# Varying a minibinder against an HMA domain-containing protein

Our target is an HMA domain-containing protein from Eubacteriales.

Target sequence: MAGSMTTTFRVGGLQDDQGRKEIEHNLIQIDGVEEVRVSLEDGTVDVRYDPEVIRREYLERTLNSLGYSPYVR

Starting binder sequence: SKELLKRAVRRNAAGLEEMLRAGIDPDDVLTNAQWSLDNVNDLLRVASDEEKAEAKRELIEIIAVIERSGAGDEGREADRREFLRRARRILQ

Modelled complex:
Amino acid sequence: MAGSMTTTFRVGGLQDDQGRKEIEHNLIQIDGVEEVRVSLEDGTVDVRYDPEVIRREYLERTLNSLGYSPYVR
Amino acid sequence: SKELLKRAVRRNAAGLEEMLRAGIDPDDVLTNAQWSLDNVNDLLRVASDEEKAEAKRELIEIIAVIERSGAGDEGREADRREFLRRARRILQ
């Protein structure tokens, strides 16, 4: 049985729908990412993924490459 | 693309400042700065002289954040010093 993990990233700089779509597009294409939800209201990105396929650090690096500064609290 | 990198570098500097103001763990701040430095390096490979100057101004702000931020432990302090060395060398 595959174990899925959900992590909520807080992201600075997320202000509009274009940013949301960029994040969704870039994260959902990563092998191991199963679901992405972005909340402009909360400034958060929820990602469900298979930790045997992809590490959280890669998700954070991807967000940073788009110009966001992700962290988990 | 170059336009994406320019946007990313600008956003990275602003985001690091926000993290510092919010009291985010210095290790998370440093990790984001390290990735931001990679974005700066990628941009510098394709940037015009004017764009390089702008990127270096953003890098100065990133350095300032890390100078004001601490490190979580001794190993991360070594990482912090190496980041500053690398970043300052880009500025000359």

Every structure and binding effect we discuss is a computed prediction, not a measurement.

## 1. Position 38

We begin by changing aspartate 38 to serine in the binder's second helix, where Asp38 only grazes the target's Arg61. With serine in place, the target is predicted to be engaged about as well as by the starting design. Ser38 finds no lasting contact, so the aspartate probably contributes little. The starting sequence remains our working design.

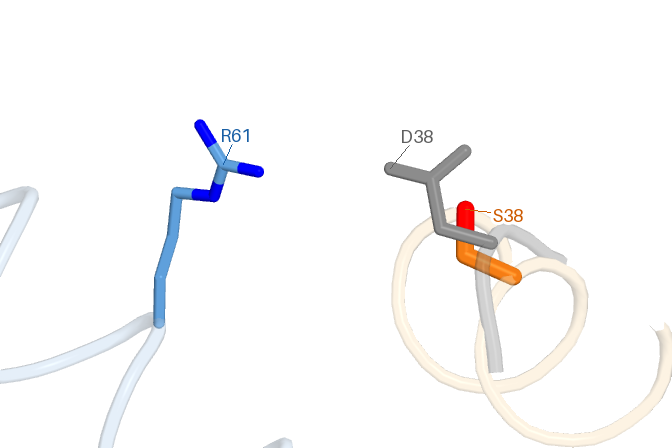
Aspartate 38 to serine near the target's Arg61, with the old side chain gray, the new one orange and the target's residues blue. Here and below, any dashes link polar atoms that lie close in one sampled model; only those that persist from model to model count as bonds in the text.

## 2. Position 35

On the same helix, Trp35 lies against the target's Glu57, Glu60, Arg61 and Asn64. It is tryptophan 35 to phenylalanine that we evaluate, and the variant is predicted to bind about as tightly as the working design. Of those partners, Phe35 retains only Asn64, while the binder's Asn32 gains contact with the target's Pro70. A smaller aromatic ring apparently suffices, but we keep tryptophan.

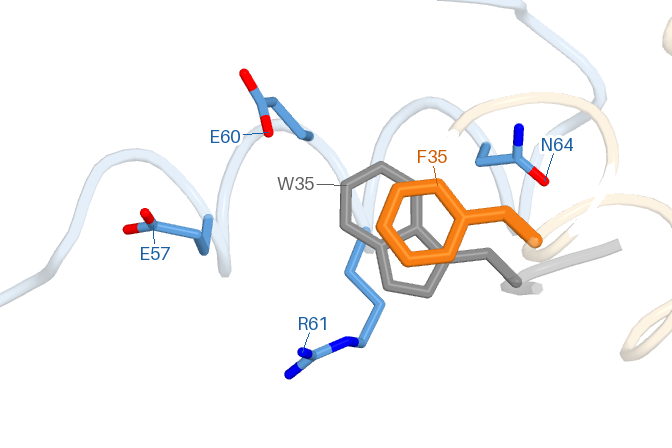
Tryptophan 35 to phenylalanine, with the target's Glu57, Glu60, Arg61 and Asn64.

## 3. Position 11

Next comes arginine 11 to asparagine, in the binder's first helix. Arg11 forms a salt bridge with the target's Glu22, hydrogen-bonds to its Leu66 backbone and rests against its Gly67 and Tyr68. The predicted effect is unfavorable for binding, and the variant cannot be placed reliably. Asparagine presumably lacks the reach and charge to span these partners. Arginine stays.

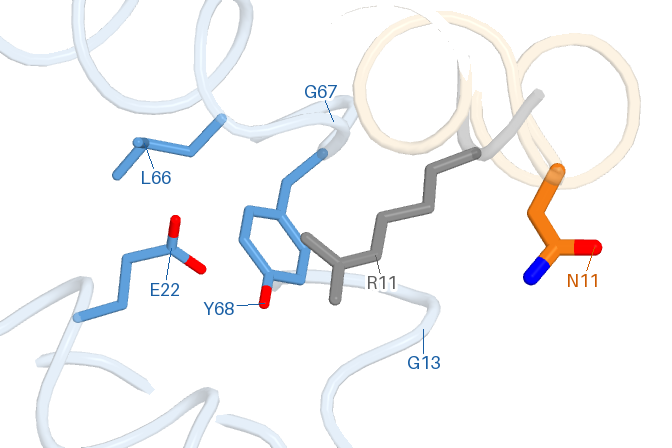
Arginine 11 to asparagine, with the target's Glu22, Leu66, Gly67 and Tyr68.

## 4. Positions 23, 28 and 35

Now we combine glycine 23 to tryptophan, aspartate 28 to phenylalanine and tryptophan 35 to lysine. The binder's Gly23, in a loop, has no regular partner; its Asp28 brushes the target's Tyr71, and its Trp35 covers the target's helix around Asn64. If we introduce these together, we see much looser predicted binding. No dependable arrangement emerges. Losing the aromatic ring at 35 could matter, but we cannot separate the substitutions, and we keep none.

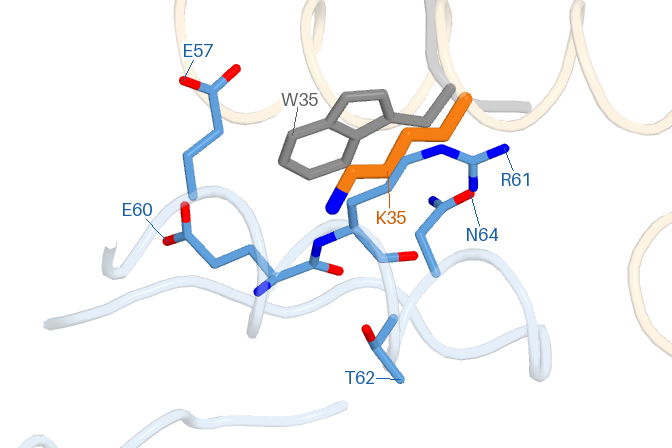
Tryptophan 35 to lysine, laid onto the earlier design's pose, with the target's Glu57, Glu60, Arg61 and Asn64.

## 5. Position 12

Back on the binder's first helix, Asn12 hydrogen-bonds to the backbone of the target's Asn64. Applied to the working design, asparagine 12 to aspartate is predicted to disfavor binding strongly. The binder's placement becomes uncertain. Aspartate has much the same shape but cannot donate a hydrogen bond, and its charge probably sits badly near backbone carbonyl oxygens. We retain asparagine.

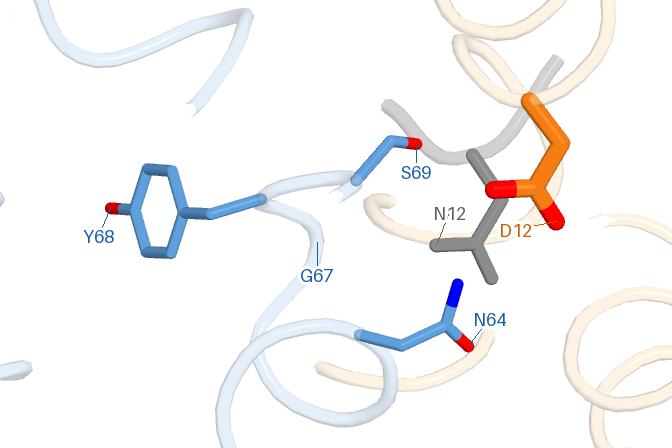
Asparagine 12 to aspartate, with the target's Asn64, Gly67, Tyr68 and Ser69.

## 6. Position 4

Near the start of that helix, Leu4 makes glancing contact with the target's Glu22. As for leucine 4 to arginine, the binder ends up binding better in the prediction. Arg4 only skims the target's Asn26, and the binder's Asn39 loses a hydrogen bond to the target's Asn64, so the contacts don't explain the gain. This variant becomes the working design.

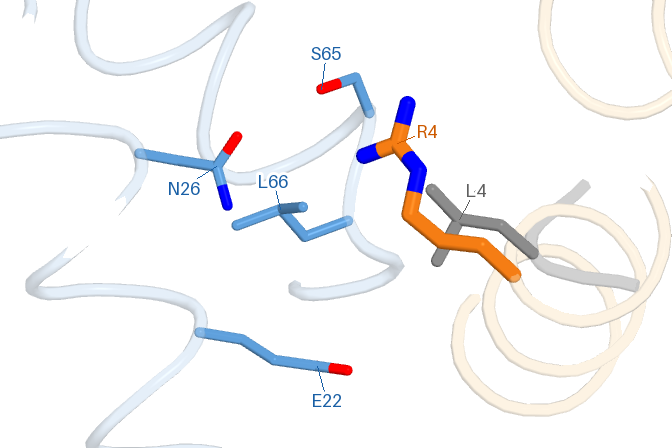
Leucine 4 to arginine, with the target's Glu22, Asn26, Ser65 and Leu66.

## 7. Position 19

Our next substitution is methionine 19 to alanine. Met19, in the binder's first helix, leans on Ser69 and Tyr71 in a target loop. With alanine in place, the target is predicted to be engaged about as well as before. Ala19 still touches Tyr71, and the binder's Val29 now joins it, perhaps compensating for the lost bulk. We stay with methionine.

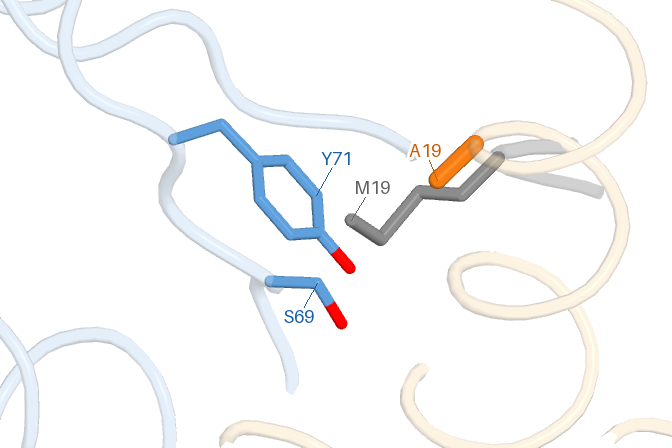
Methionine 19 to alanine, with the target's Ser69 and Tyr71.

## 8. Position 12

The binder's Asn12 now hydrogen-bonds to the backbone of the target's Asn64 and Gly67, and nestles against Gly67. Here we evaluate asparagine 12 to serine, and the result is predicted to be about as tight a binder as the working design. Ser12 only brushes the target's Gly67 and Ser69, while the binder's Glu18 gains hydrogen bonds to the target's Gly12 backbone and Tyr71. Aspartate's trouble therefore seems to be its charge more than the missing amide. Asparagine remains.

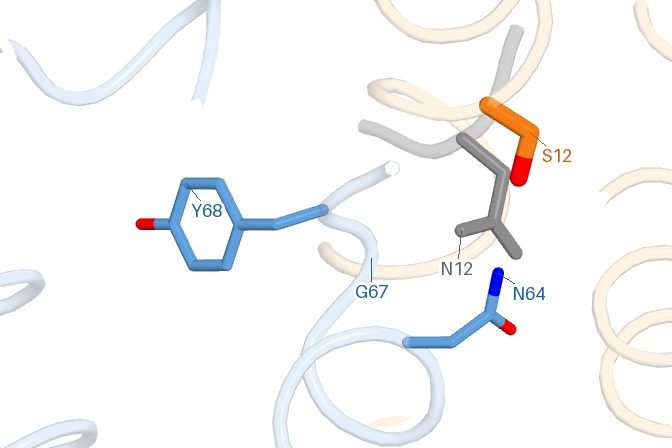
Asparagine 12 to serine, with the target's Asn64, Gly67 and Tyr68.

## 9. Positions 8, 18 and 39

This variant carries alanine 8 to glutamine, glutamate 18 to aspartate and asparagine 39 to glutamate. Ala8 sits against the target's Leu66, and Glu18 grazes the target's Gly12 and Gly13. Asn39, in the binder's second helix, hydrogen-bonds to the target's Asn64 backbone and touches its Ser65. The predicted effect is very unfavorable for binding, with no trustworthy placement. Crowding at 8 or charge at 39 might be responsible, but neither is isolated. We discard the set.

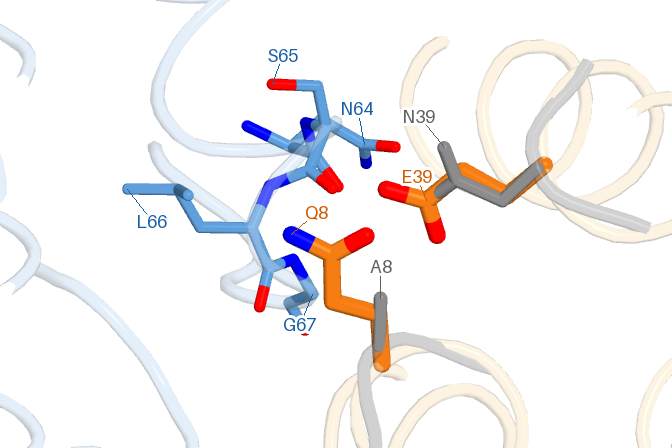
Alanine 8 to glutamine and asparagine 39 to glutamate, laid onto the earlier design's pose, with the target's Asn64, Ser65, Leu66 and Gly67.

## 10. Position 24

In the loop between the binder's first two helices, Ile24 rests on the target's Tyr71. If we introduce isoleucine 24 to aspartate, we see looser predicted binding. The complex has no well-defined arrangement. In this design, a carboxylate probably cannot replace the nonpolar surface that meets the tyrosine ring. Isoleucine stays in the working design.

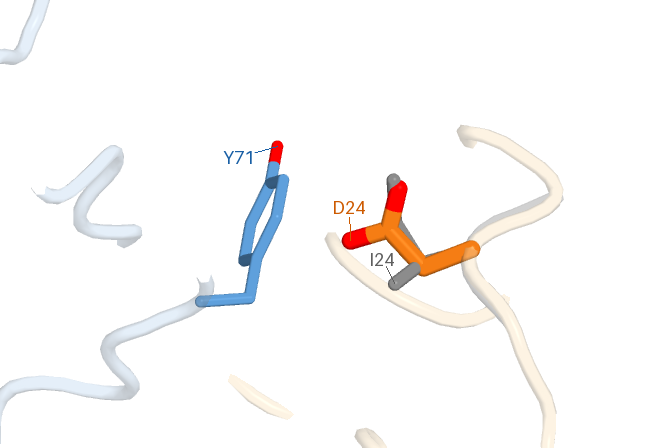
Isoleucine 24 to aspartate, laid onto the earlier design's pose, with the target's Tyr71.

## 11. Positions 6, 15 and 50

Now take lysine 6 to arginine, glycine 15 to serine and glutamate 50 to alanine. Gly15, in the binder's first helix, lightly touches the target's Ser69; Lys6 and the third helix's Glu50 have no regular target partners. Applied to the working design, the combination is predicted to favor binding. Ser15 hydrogen-bonds to the target's Gly67 backbone and Ser69, and lies against its Tyr68. The binder's Arg6 and Ala50 make no lasting contact. Serine is a plausible contributor, though we cannot assign it the credit. All three go forward.

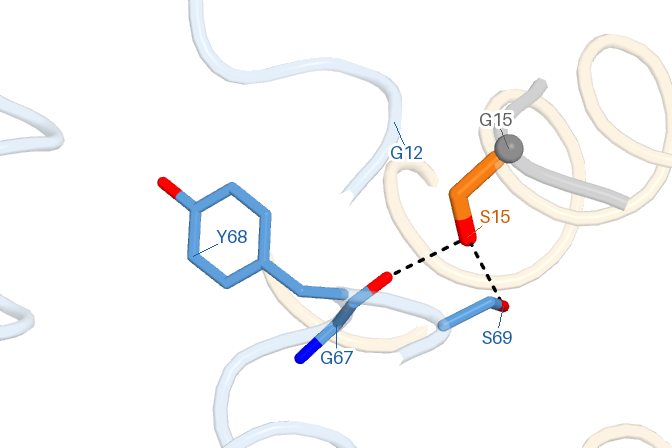
Glycine 15 to serine, with the target's Gly12, Gly67, Tyr68 and Ser69.

## 12. Position 15

We stay with the binder's Ser15, which meets the target's Gly67, Tyr68 and Ser69. As for serine 15 to phenylalanine, the binder is predicted to end up binding better. Phe15 gives up the serine's hydrogen bonds and settles against the target's Gly12, Gly13 and Tyr71, while the binder's Asn12 now bonds to the target's Ser69. Glycines leave backbone exposed, and a flat ring probably covers it well alongside the tyrosine. Phenylalanine enters the working design.

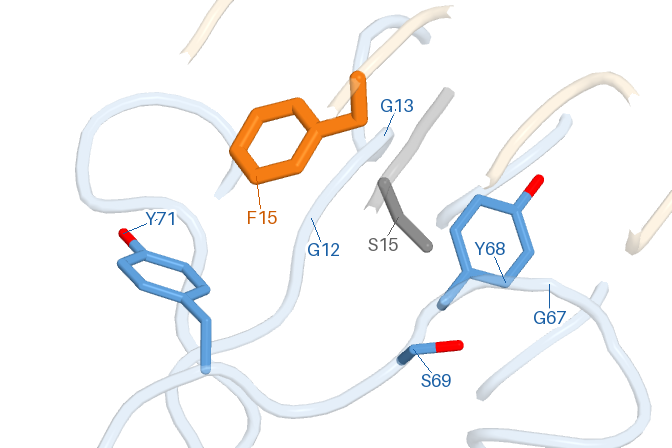
Serine 15 to phenylalanine, with the target's Gly12, Gly13, Gly67, Tyr68, Ser69 and Tyr71.

## 13. Position 39

Next is asparagine 39 to lysine. The binder's Asn39 fits against the target's Asn64, hydrogen-bonding to both its backbone and its side chain. With lysine in place, the target is predicted to be engaged far worse than by the working design. Lys39 bonds to the target's Asn64 and Ser69, but the binder shifts, and its Arg11 loses its links to the target's Glu22, Leu66 and Gly67. The long, charged chain probably cannot reproduce the compact amide's fit. We keep asparagine.

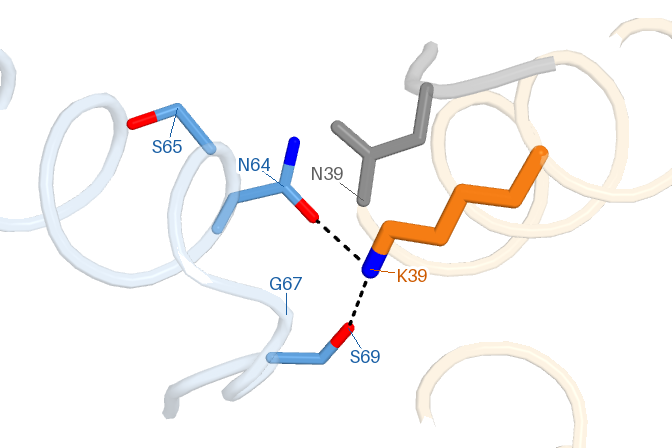
Asparagine 39 to lysine, with the target's Asn64, Ser65, Gly67 and Ser69.

## 14. Positions 15, 18 and 35

The binder's Phe15 covers the target's Gly12, Gly13 and Tyr71, and its Glu18 hydrogen-bonds to the target's Gln15. Its Trp35 spans the target's Glu60, Arg61, Asn64 and Pro70. We evaluate phenylalanine 15 to arginine, glutamate 18 to tyrosine and tryptophan 35 to glutamate together, and the variant is predicted to be a far looser binder. Its position is unresolved. Trading both interface rings for charges may be costly, but this variant cannot apportion the loss. Nothing carries forward.

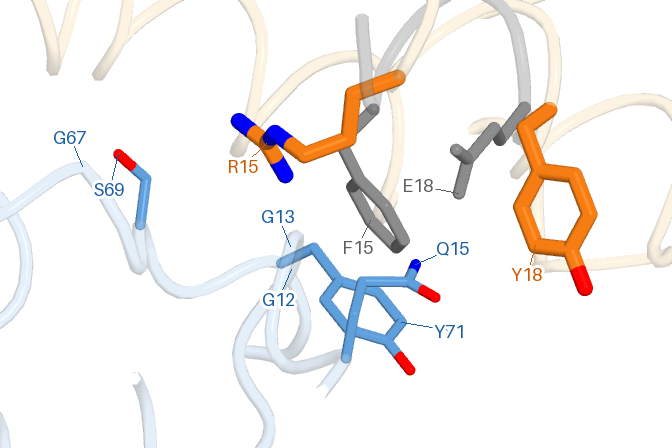
Phenylalanine 15 to arginine and glutamate 18 to tyrosine, laid onto the earlier design's pose, with the target's Gly12, Gly13, Gln15 and Tyr71.

## 15. Position 18

Now consider glutamate 18 to tyrosine alone, replacing the binder's partner for the target's Gln15. The predicted effect is roughly neutral for binding. Tyr18 holds no lasting contact, so that hydrogen bond seems dispensable, and tyrosine alone is unlikely to explain the previous result. Glutamate stays.

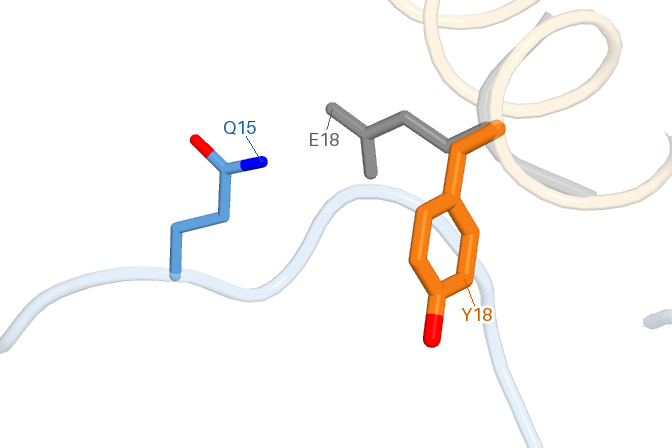
Glutamate 18 to tyrosine, with the target's Gln15.

## 16. Positions 4, 11 and 39

Here we have arginine 4 to glutamine, arginine 11 to isoleucine and asparagine 39 to tyrosine. In the working design, Arg4 touches the target's Leu66, Arg11 links the target's Glu22 with its Leu66 to Tyr68 stretch, and Asn39 bonds to the target's Asn64. If we introduce all three, we see much looser predicted binding. No reliable complex emerges. That agrees with the earlier sensitivity of 11 and 39, without singling out either. We drop these substitutions.

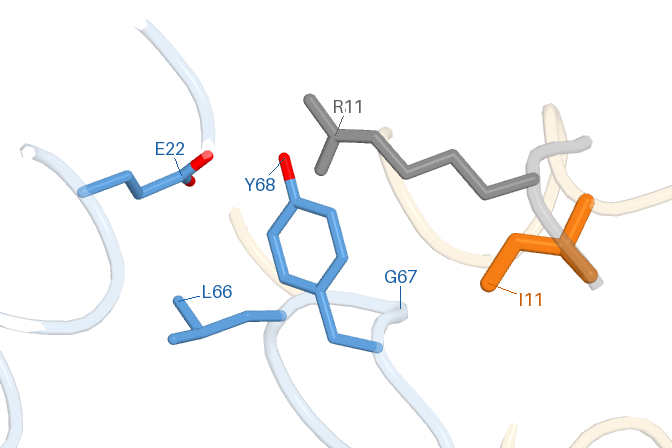
Arginine 11 to isoleucine, laid onto the earlier design's pose, with the target's Glu22, Leu66, Gly67 and Tyr68.

## 17. Position 15

We return to the binder's Phe15, lying on the target's Gly12, Gly13 and Tyr71. Applied alone to the working design, phenylalanine 15 to arginine is predicted to disfavor binding strongly. Arg15 hydrogen-bonds to the target's Gly12 and Gly67 backbones and touches its Gly13 and Tyr68, but leaves its Tyr71. Those bonds probably fail to repay the lost ring contact and the cost of partly burying a charge. Phenylalanine remains.

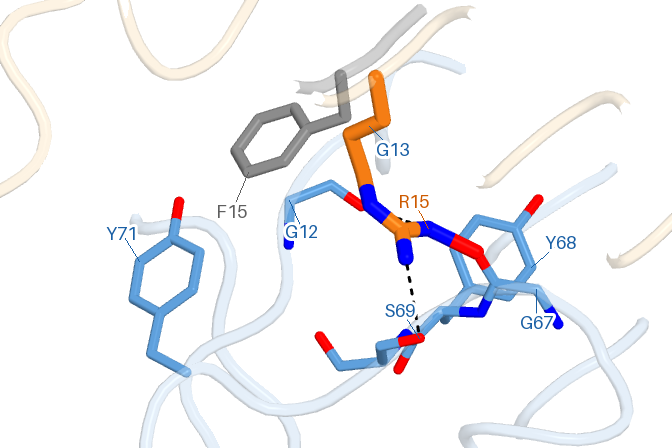
Phenylalanine 15 to arginine, with the target's Gly12, Gly13, Gly67, Tyr68, Ser69 and Tyr71.

## 18. Position 24

In the current working design, the binder's loop residue Ile24 has no regular target contact. As for isoleucine 24 to aspartate on this background, the binder ends up binding better in the prediction. Asp24 has no partner either, but Asp79, in the binder's fourth helix, gains a salt bridge with the target's Arg73. The benefit may be indirect. Unlike in variant 10, there is no contact with the target's Tyr71 to sacrifice here, which could explain the reversal. We adopt aspartate.

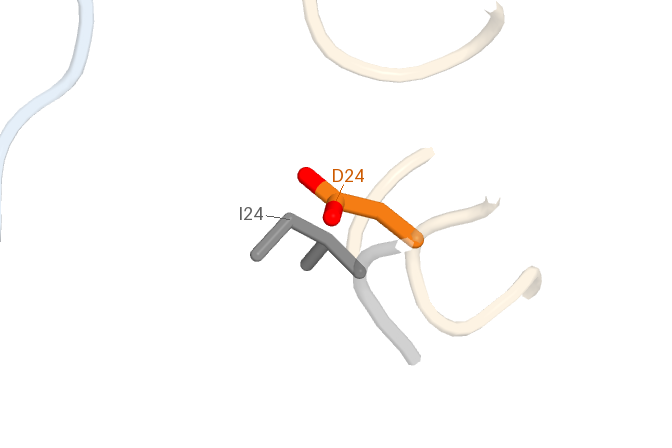
Isoleucine 24 to aspartate, with no target residue close enough to be drawn.

## 19. Position 31

Now we change threonine 31 to lysine in the binder's second helix, where Thr31 rests against the target's Tyr71. With lysine in place, the target is predicted to be engaged far worse than by the working design. Lys31 finds no steady partner, and the binder's Met19 and Asp28 also lose Tyr71. The long, charged chain probably disrupts the cluster around that ring, even though the binder's Arg76 no longer sits near the like-charged Arg73 of the target. Threonine stays.

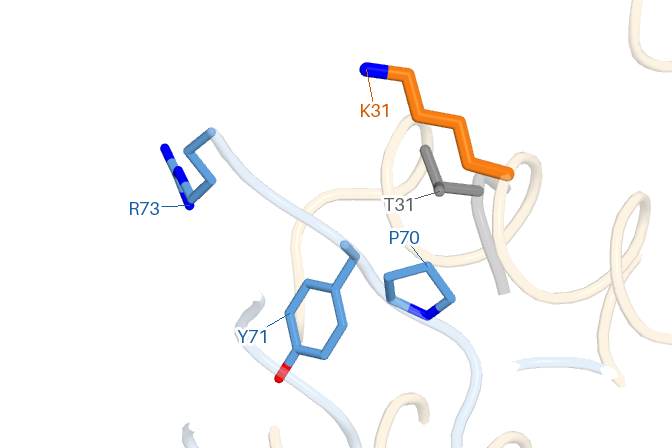
Threonine 31 to lysine, with the target's Pro70, Tyr71 and Arg73.

## What this target wants from a binder

Our best design is variant 18, predicted to bind far better than the start, with a confidently modelled interface. It carries leucine 4 to arginine, lysine 6 to arginine, glycine 15 to phenylalanine, isoleucine 24 to aspartate and glutamate 50 to alanine.

Final binder sequence: SKERLRRAVRRNAAFLEEMLRAGDDPDDVLTNAQWSLDNVNDLLRVASDAEKAEAKRELIEIIAVIERSGAGDEGREADRREFLRRARRILQ

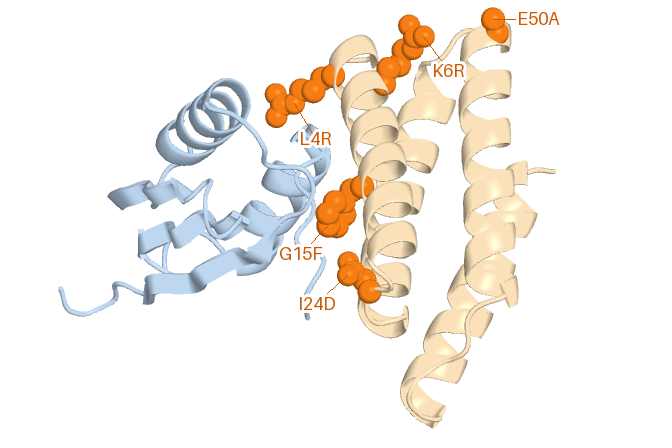
The whole final complex, with the target pale blue, the binder pale orange and the side chains that differ from the start as orange spheres.

On the binder's first helix, the predictions favor long, positive side chains at 4 and 11. Arg4 ends up hydrogen-bonding to the target's Asn26 and Ser65, while Arg11 ties the target's Glu22 to its Leu66, Gly67 and Tyr68. They favor a small, neutral polar residue at 12, and an aromatic ring at 15 against the target's Gly12 and Tyr71.

On the second helix, they favor threonine at 31 beside the target's Tyr71 and a compact amide at 39 against its Asn64. Position 35 accepts either aromatic residue tried, and positions 18, 19 and 38 each tolerate a change. Aspartate at 24 is favored only in the design where the isoleucine has already left the target.

Above all, the predictions argue against shortening the binder's Arg11 or placing charge in the close-fitting sites: aspartate at 12, arginine at 15, and lysine at 31 or 39.